# Designing a minibinder against a GFA family protein

The starting design is a 75-residue minibinder with four helices. Its target is a GFA family protein from Hyphomicrobiales, or possibly one domain of it.

Target: MPDQGFSGGCLCGAVRFSSSRPPLIGRACWCRVCQYLASGNASISIIAESVAISVTGELAAYESRADSGNVIRRSFCPTCGTPLFCEAVGESEYKVVRVGALDDTELGRPQSIIWARSAPSWGWCDASLPAATTHVNALESVREKAT

Starting design: GHHQRLAKIVKLYLKLIFAAYLAGDKKAYKGYKKELQAFVDKNADDLEDEDNSFWITMALNDEFHERLAARIRAQ

Backbone model:
């Protein structure tokens, strides 16, 4: 992962954010919720330290209770709909930042794939991604061996 | 409930893995990561949500522990 901070915002520019610290990790998630949020693809996100993130502009949010019992807040621009953040309410040390909103999307390169078992048969992983150190099902392992 | 217990176990593994990392205990670090991976594989149907994904991703990634430890040391 890069050692520099990051910046980004929504498509229309009404919401901007910046961080003085680099991402901690980048990931691709194929769970069904992520597919809804990413229009049928894996959701590509970084995890970053909340204390370092500054936001300007008004956010809208959708909150729901995960099976774990935590309330998950998913923030987006109310004007253009761009998904921006995800966090557990009450456990806000870290924040998920949607890579599509980054000014430099190379900073969001995923290092791992989780829940690949839930991807449709045509779901793909960019072969240029670094090998993930973690795999949670056989489908993900098979896809990484396809060379 | 059942799902809440599974989520607590994932968070416990994150604590154990990070503690082993900070202690320089490479055997425990690798062992706990292997145990968590097996736990996730066995319980995947009940763990698949964005919240557990958050914690699992952090716990199993070497760069997460390296970057977080470096940040704490610089404080």
């Amino acid at each position: 992962m890069p050692d520099q901070g990051f910046s980004g915002g929504c498509l229309c520019g009404a919401v901007r954010f910046s961080s003085s610290r680099p991402p901690l990790i980048g990931r691709a998630c194929w769970c069904r919720v992520c597919q809804y949020l990413a229009s049928g693809n894996a959701s590509i996100s970084i995890i970053a330290e909340s204390v370092a993130i500054s936001v300007t502009g008004e956010l809208a949010a959708y909150e729901s209770r995960a099976d774990s019992g935590n309330v998950i807040r998913r923030s987006f621009c109310p004007t253009c709909g761009t998904p921006l953040f995800c966090e557990a309410v009450g456990e806000s040390e870290y924040k998920v930042v949607r890579v599509g909103a980054l000014d430099d999307t190379e900073l969001g390169r995923p290092q791992s794939i989780i829940w690949a078992r839930s991807a449709p048969s045509w779901g793909w992983c960019d072969a240029s991604l670094p090998a993930a150190t973690t795999h949670v099902n056989a489908l993900e392992s098979v896809r990484e061996k396809a060379t | 409930g059942h799902h809440q217990r599974l989520a607590k176990i994932v968070k416990l593994y994150l604590k154990l893995i990070f503690a082993a990392y900070l202690a320089g205990d490479k055997k425990a670090y690798k062992g706990y990561k292997k145990e968590l991976q097996a736990f996730v594989d066995k319980n995947a149907d009940d763990l698949e949500d964005e919240d557990n994904s958050f914690w699992i991703t952090m716990a199993l990634n070497d760069e997460f522990h390296e970057r977080l430890a470096a940040r704490i040391r610089a404080q």

Binder helix 3 lies across the target's strands, with F54 and M58 against target I47 and Y94, and E50 paired with target R74 and R98. Helix 2 and the following loop meet target W115 and R117. Helix 1 rests by the target loop holding D67 and S68, while helix 4 reaches target L24, E49 and Q111.

All structures and effects on binding here are computed, and none is measured. Each mutant is compared with the baseline, the best design up to that point.

## D45N

D45N, in binder helix 2, ranks about level with the baseline. The aspartate's salt bridge to target R117 becomes a hydrogen bond from the neutral amide, so a polar contact seems sufficient here.

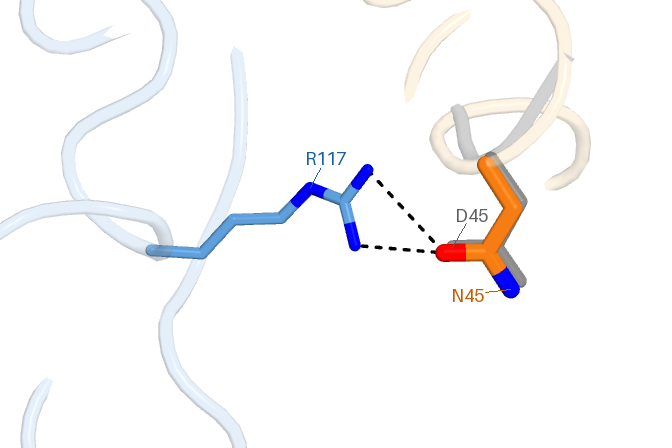
D45N beside target R117, with the old side chain in gray, the new one in orange and target residues in blue. These views use one predicted model apiece and draw its polar contacts as dashes; a bond that most other predictions lack is treated as absent in the text.

## D45N + L68F

D45N + L68F is less likely to bind, by the model. N45 again hydrogen-bonds to target R117, while position 68 in helix 4 only grazes target Y94 as either leucine or phenylalanine. Binder D49 loses its hydrogen bond to the target D67 backbone. Since D45N alone is neutral, the likely cause is L68F, which adds bulk without gaining contact.

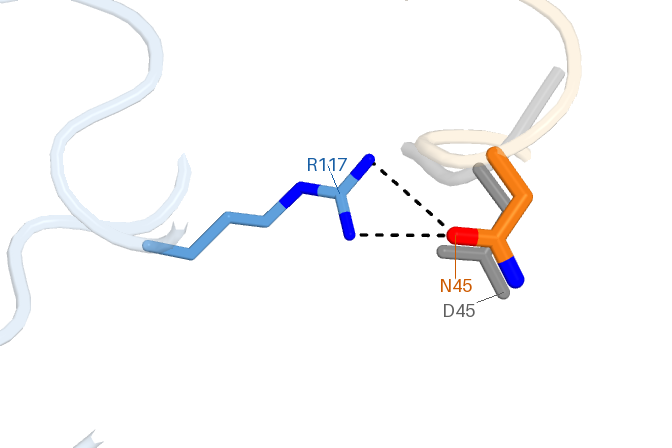
The D45N substitution and target R117.

## E48Y

E48Y, in the binder loop before helix 3, is expected to neither help nor hurt. Tyrosine gives up the salt bridge to target R117, keeps the contacts with target C31, W115 and S118, and adds a hydrogen bond to the target R32 backbone. These changes, with small shifts elsewhere, appear to cancel.

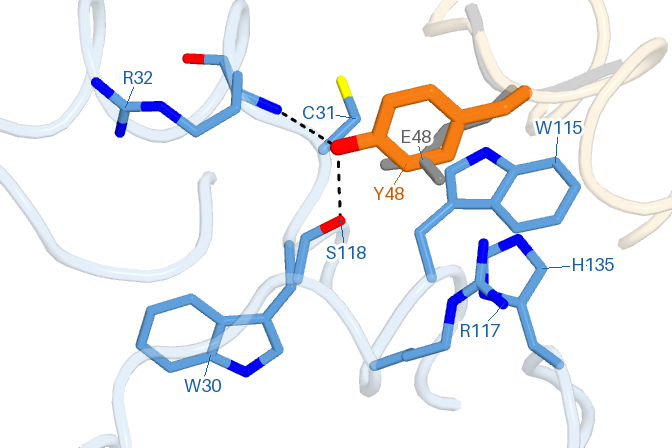
E48Y among target C31, R32, W115, R117 and S118.

## M58S + E63Y

M58S + E63Y ranks far lower, and the model cannot place the binder reliably. In the baseline, M58 of helix 3 lies against target I47 and Y94, and E63 of helix 4 hydrogen-bonds to target Q111. A small polar serine could leave that hydrophobic patch uncovered, but this mutant cannot separate the substitutions or show their new contacts.

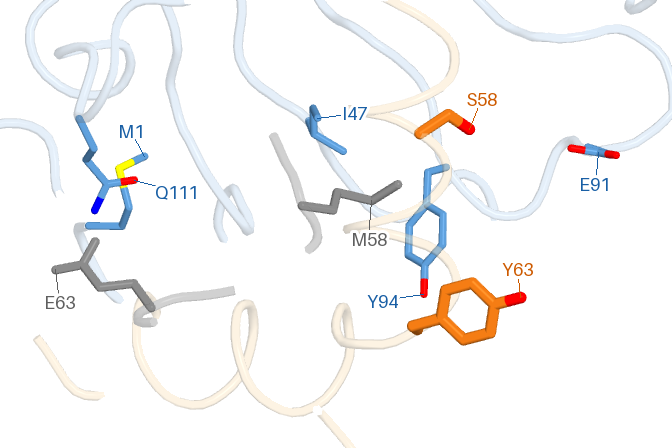
M58S + E63Y laid onto the earlier design's pose, near target I47, Y94 and Q111.

## D49F

By the score, D49F is on a par with the baseline. The binder's loop aspartate hydrogen-bonds to the backbone of target D67 but also sits near its negative charge. Phenylalanine removes both the bond and the repulsion and simply leans on D67, plausibly an even trade.

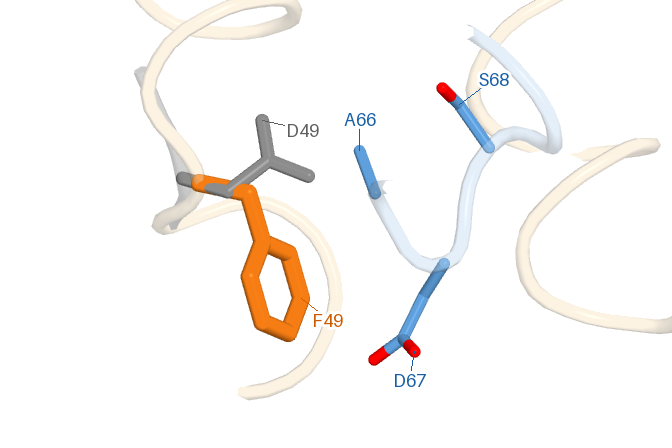
D49F beside target A66, D67 and S68.

## L60N

L60N, in helix 3, is expected to hurt. The leucine has no persistent target contact, the asparagine only brushes target A132, and binder Q4 loses touch with target S68. These contacts explain little. Asparagine may be poorer at supporting the binder's own helix and packing.

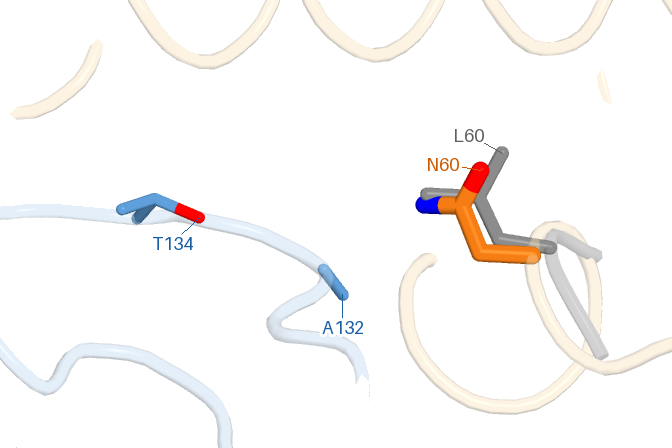
L60N near target A132 and T134.

## K11Q + E63Y

K11Q + E63Y leaves the ranking essentially unchanged. In helix 1, Q11 drops the lysine's salt bridge to target E91. Y63 stays against target Q111 without the glutamate's hydrogen bond. Neither polar link looks essential, and the tolerance of Y63 here points to M58S as the likelier problem in M58S + E63Y.

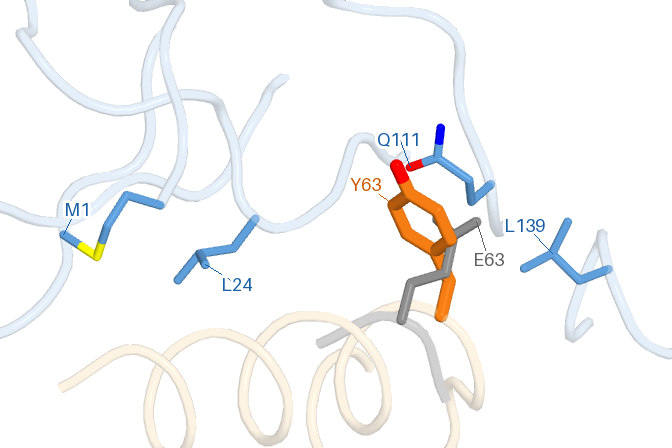
E63Y with target L24 and Q111.

## F54M

F54M is more likely to bind, by the model, and becomes the baseline. In helix 3, methionine meets the same target residues as phenylalanine: I47, Y94 and V96. The changes are around it, where binder E50 gains a salt bridge to target R27, W55 reaches target Y94 and T57 reaches target I47. Binder D49 moves off target D67, and S53 loses its backbone hydrogen bond to target R27.

A flexible hydrophobic chain may let the helix settle against the strands better than a rigid ring does.

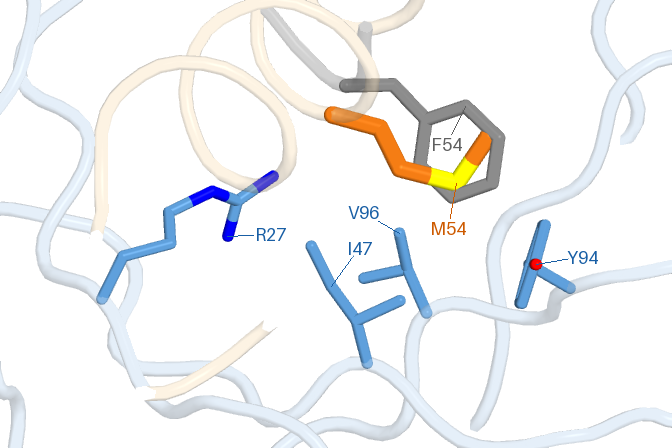
F54M with target R27, I47, Y94 and V96.

## Q4N

Q4N, in helix 1, makes no real difference to the score. Glutamine rests against target S68, whereas the shorter asparagine only skims target D67 and S68. This peripheral contact seems to contribute little.

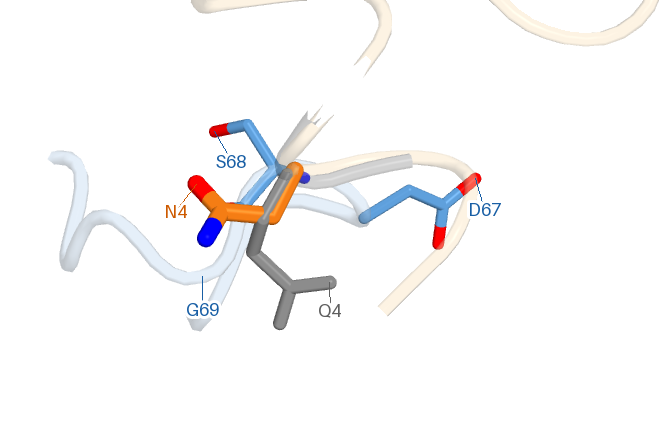
Q4N by target D67, S68 and G69.

## E48R + D49S

E48R + D49S is about as likely to bind as the baseline, by the model. R48 brings a positive charge near target R117 in place of a salt bridge, but stays against target W115 and hydrogen-bonds to target S118 and H135. S49, like the aspartate, makes only faint contact.

Binder A44 and D45 also lose their links to target R117, while D41 gains a hydrogen bond to target T134. This edge of the interface seems able to find alternative partners.

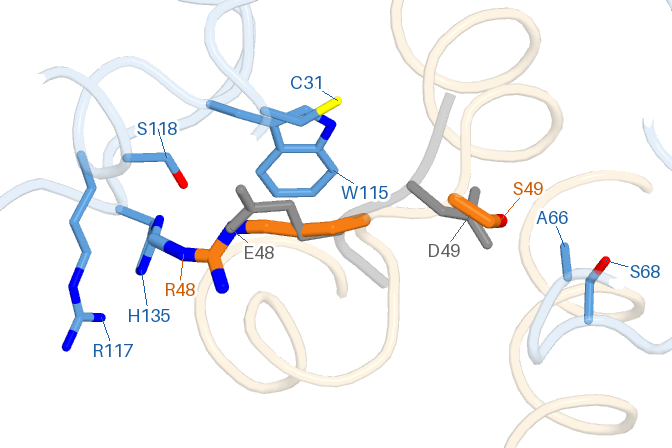
E48R + D49S with target A66, S68, W115, R117, S118 and H135.

## T57I + R71Y

T57I + R71Y is inferior by the score. In helix 3, I57 keeps the threonine's contacts with target I25 and R27 but exchanges target I47 for I114, and binder M54 loses target V96. In helix 4, Y71 forfeits the arginine's salt bridge to target E49 and scarcely reaches target P22.

New contacts from helix 2 to target T134 do not compensate. Either a shifted helix 3 or the missing ion pair could be responsible.

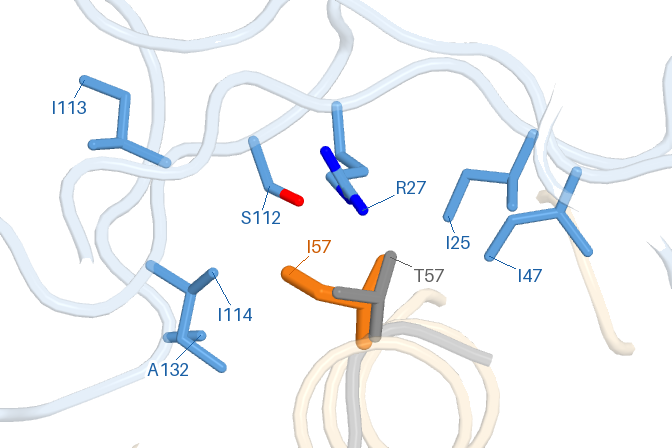
T57I among target I25, R27, I47 and I114.

## L14Y + E63T

L14Y + E63T is superior by the score, so both substitutions join F54M in the baseline. L14 in helix 1 has no lasting target contact, whereas Y14 hydrogen-bonds to target Y94. T63 keeps the glutamate's contact with target Q111, and binder D49 gains one with target A66.

The tyrosine's longer reach and hydroxyl offer an appealing explanation, but neither substitution is tested alone.

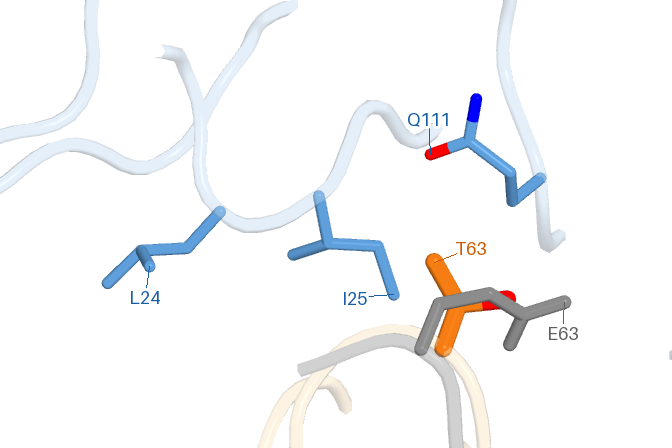
E63T with target L24, I25 and Q111.

## E48L

E48L ranks alongside the baseline. Leucine stays against target C31 and W115 while shedding the salt bridge to target R117 and the hydrogen bond to target S118. Every side chain tried at binder position 48 touches W115, which suggests that covering this ring matters more than charge.

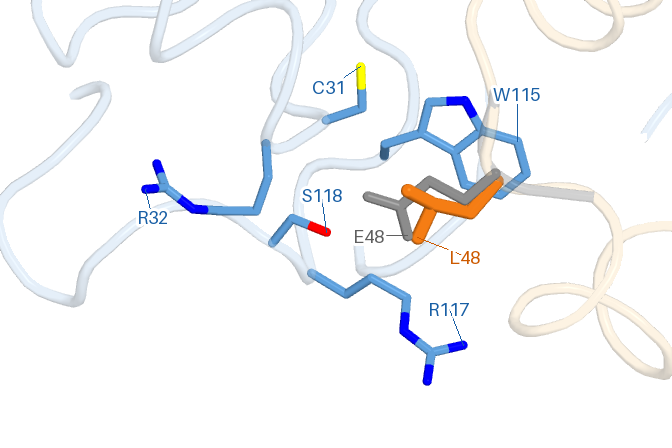
E48L near target C31, W115, R117 and S118.

## D45E + E50Q

D45E + E50Q is expected to have little net effect. E45 makes only marginal contact with target R117, losing the aspartate's salt bridge. Q50 replaces the salt bridges to target R27, R74 and R98 with a hydrogen bond to R74, and lies against target V33 and C86.

Binder D41 and E48 gain hydrogen bonds to target T134 and the R32 backbone, which may offset the losses. Even in this basic pocket, a neutral polar residue appears acceptable.

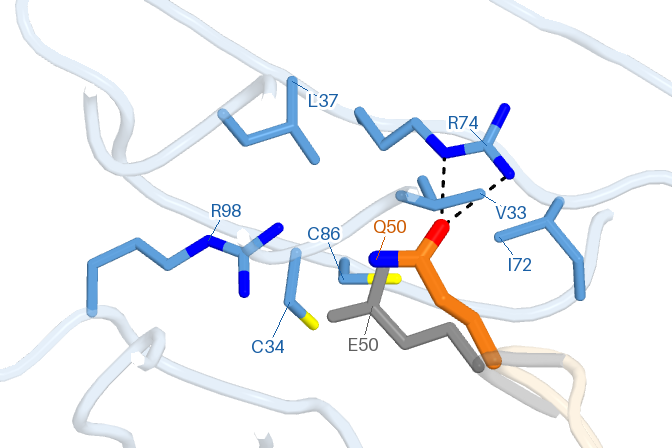
E50Q with target V33, R74, C86 and R98.

## R67Y

R67Y, in helix 4, ranks lower. Tyrosine keeps the arginine's contact with target L24 and adds target P22, and binder M58 gains target I25. However, binder L68 loses target L24 and M54 loses target V96. The ring may nudge the binder out of its fit, gaining at the rim at the expense of the center.

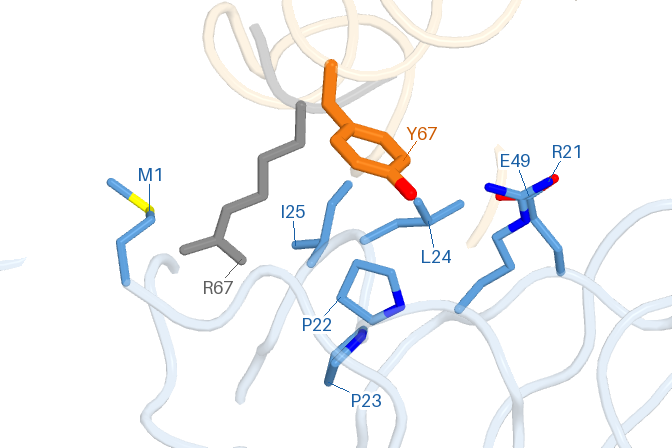
R67Y near target P22, L24 and I25.

## E50M + F64M

E50M + F64M is much less likely to bind, by the model. M50 touches target I72, C86 and V96 but leaves target R27, R74 and R98 without the glutamate's salt bridges. In helix 4, M64 retains target L24 and loses the phenylalanine's contacts with target I25 and Y94. Binder M54 and L68 again lose target V96 and L24, respectively.

Unlike glutamine, M50 offers the arginines no good hydrogen-bond partner, while M64 covers less hydrophobic surface. Either or both could account for the drop.

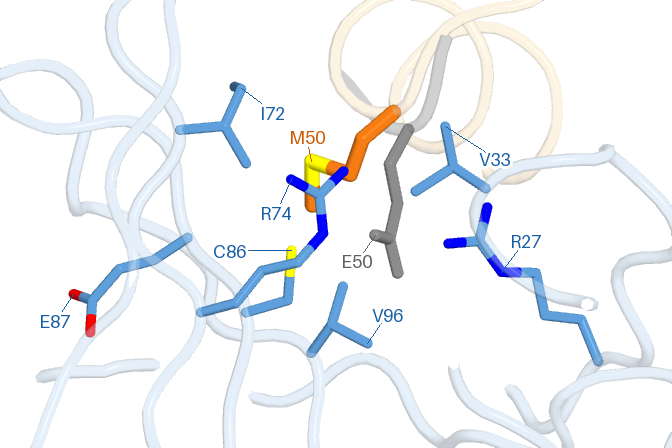
E50M among target R27, I72, R74, C86 and V96.

## M54A + R71K

M54A + R71K is expected to hurt badly. Alanine hardly reaches target R27 and I47, vacating the space that methionine fills against target I47, Y94 and V96. Binder F64 loses target Y94, and L68 loses target L24. K71 preserves the salt bridge to target E49, though it no longer rests against target R21.

The cavity at position 54 is the more plausible cause, although it is not isolated.

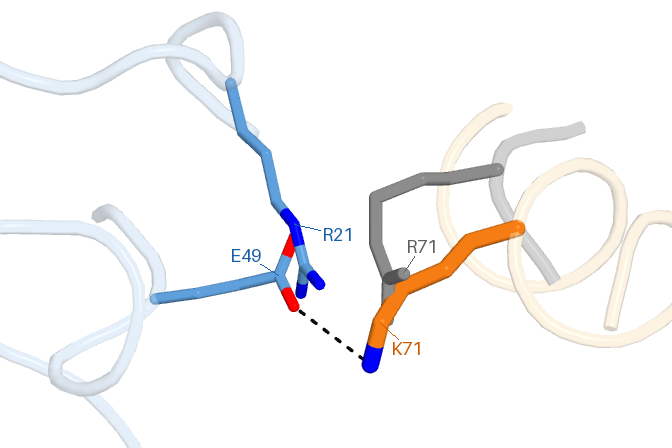
R71K with target R21 and E49.

## The final design

The best design overall carries L14Y + F54M + E63T. It ranks far higher than the starting design, and its predicted interface is confident.

Final design: GHHQRLAKIVKLYYKLIFAAYLAGDKKAYKGYKKELQAFVDKNADDLEDEDNSMWITMALNDTFHERLAARIRAQ

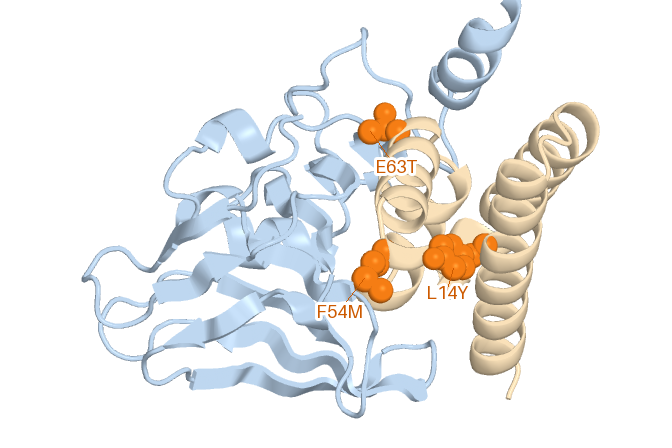
The final complex, with the target in pale blue, the binder in pale orange and the side chains that differ from the start as orange spheres.

## What the predictions favor

The predictions favor hydrophobic coverage of target L24, I25, I47, Y94 and V96, supplied mainly by binder M54, M58 and F64. Methionine outranks phenylalanine at 54, the only gain traced to a single substitution. Each large drop involves a smaller side chain at one of these positions, always alongside another substitution.

Around that core, the model favors glutamate, or tolerates glutamine, at binder position 50, facing target R27, R74 and R98. Y14, which hydrogen-bonds to target Y94, is favored together with T63. T57 and a positive residue at 71, opposite target E49, are worth keeping, though their separate roles are unresolved. Binder D51 against target S68 and N70, and I56 against target I114 and W115, belong to the interface but remain untested.

Binder positions 4, 11, 45, 48, 49 and 63 accept the alternatives tried in at least one setting, and the salt bridges to target R117 and E91 look dispensable. The predictions argue against shrinking the hydrophobic core, placing asparagine at 60 or adding aromatic rings at 67 or 68. With less certainty, they also discourage a nonpolar side chain at 50 and tyrosine at 71.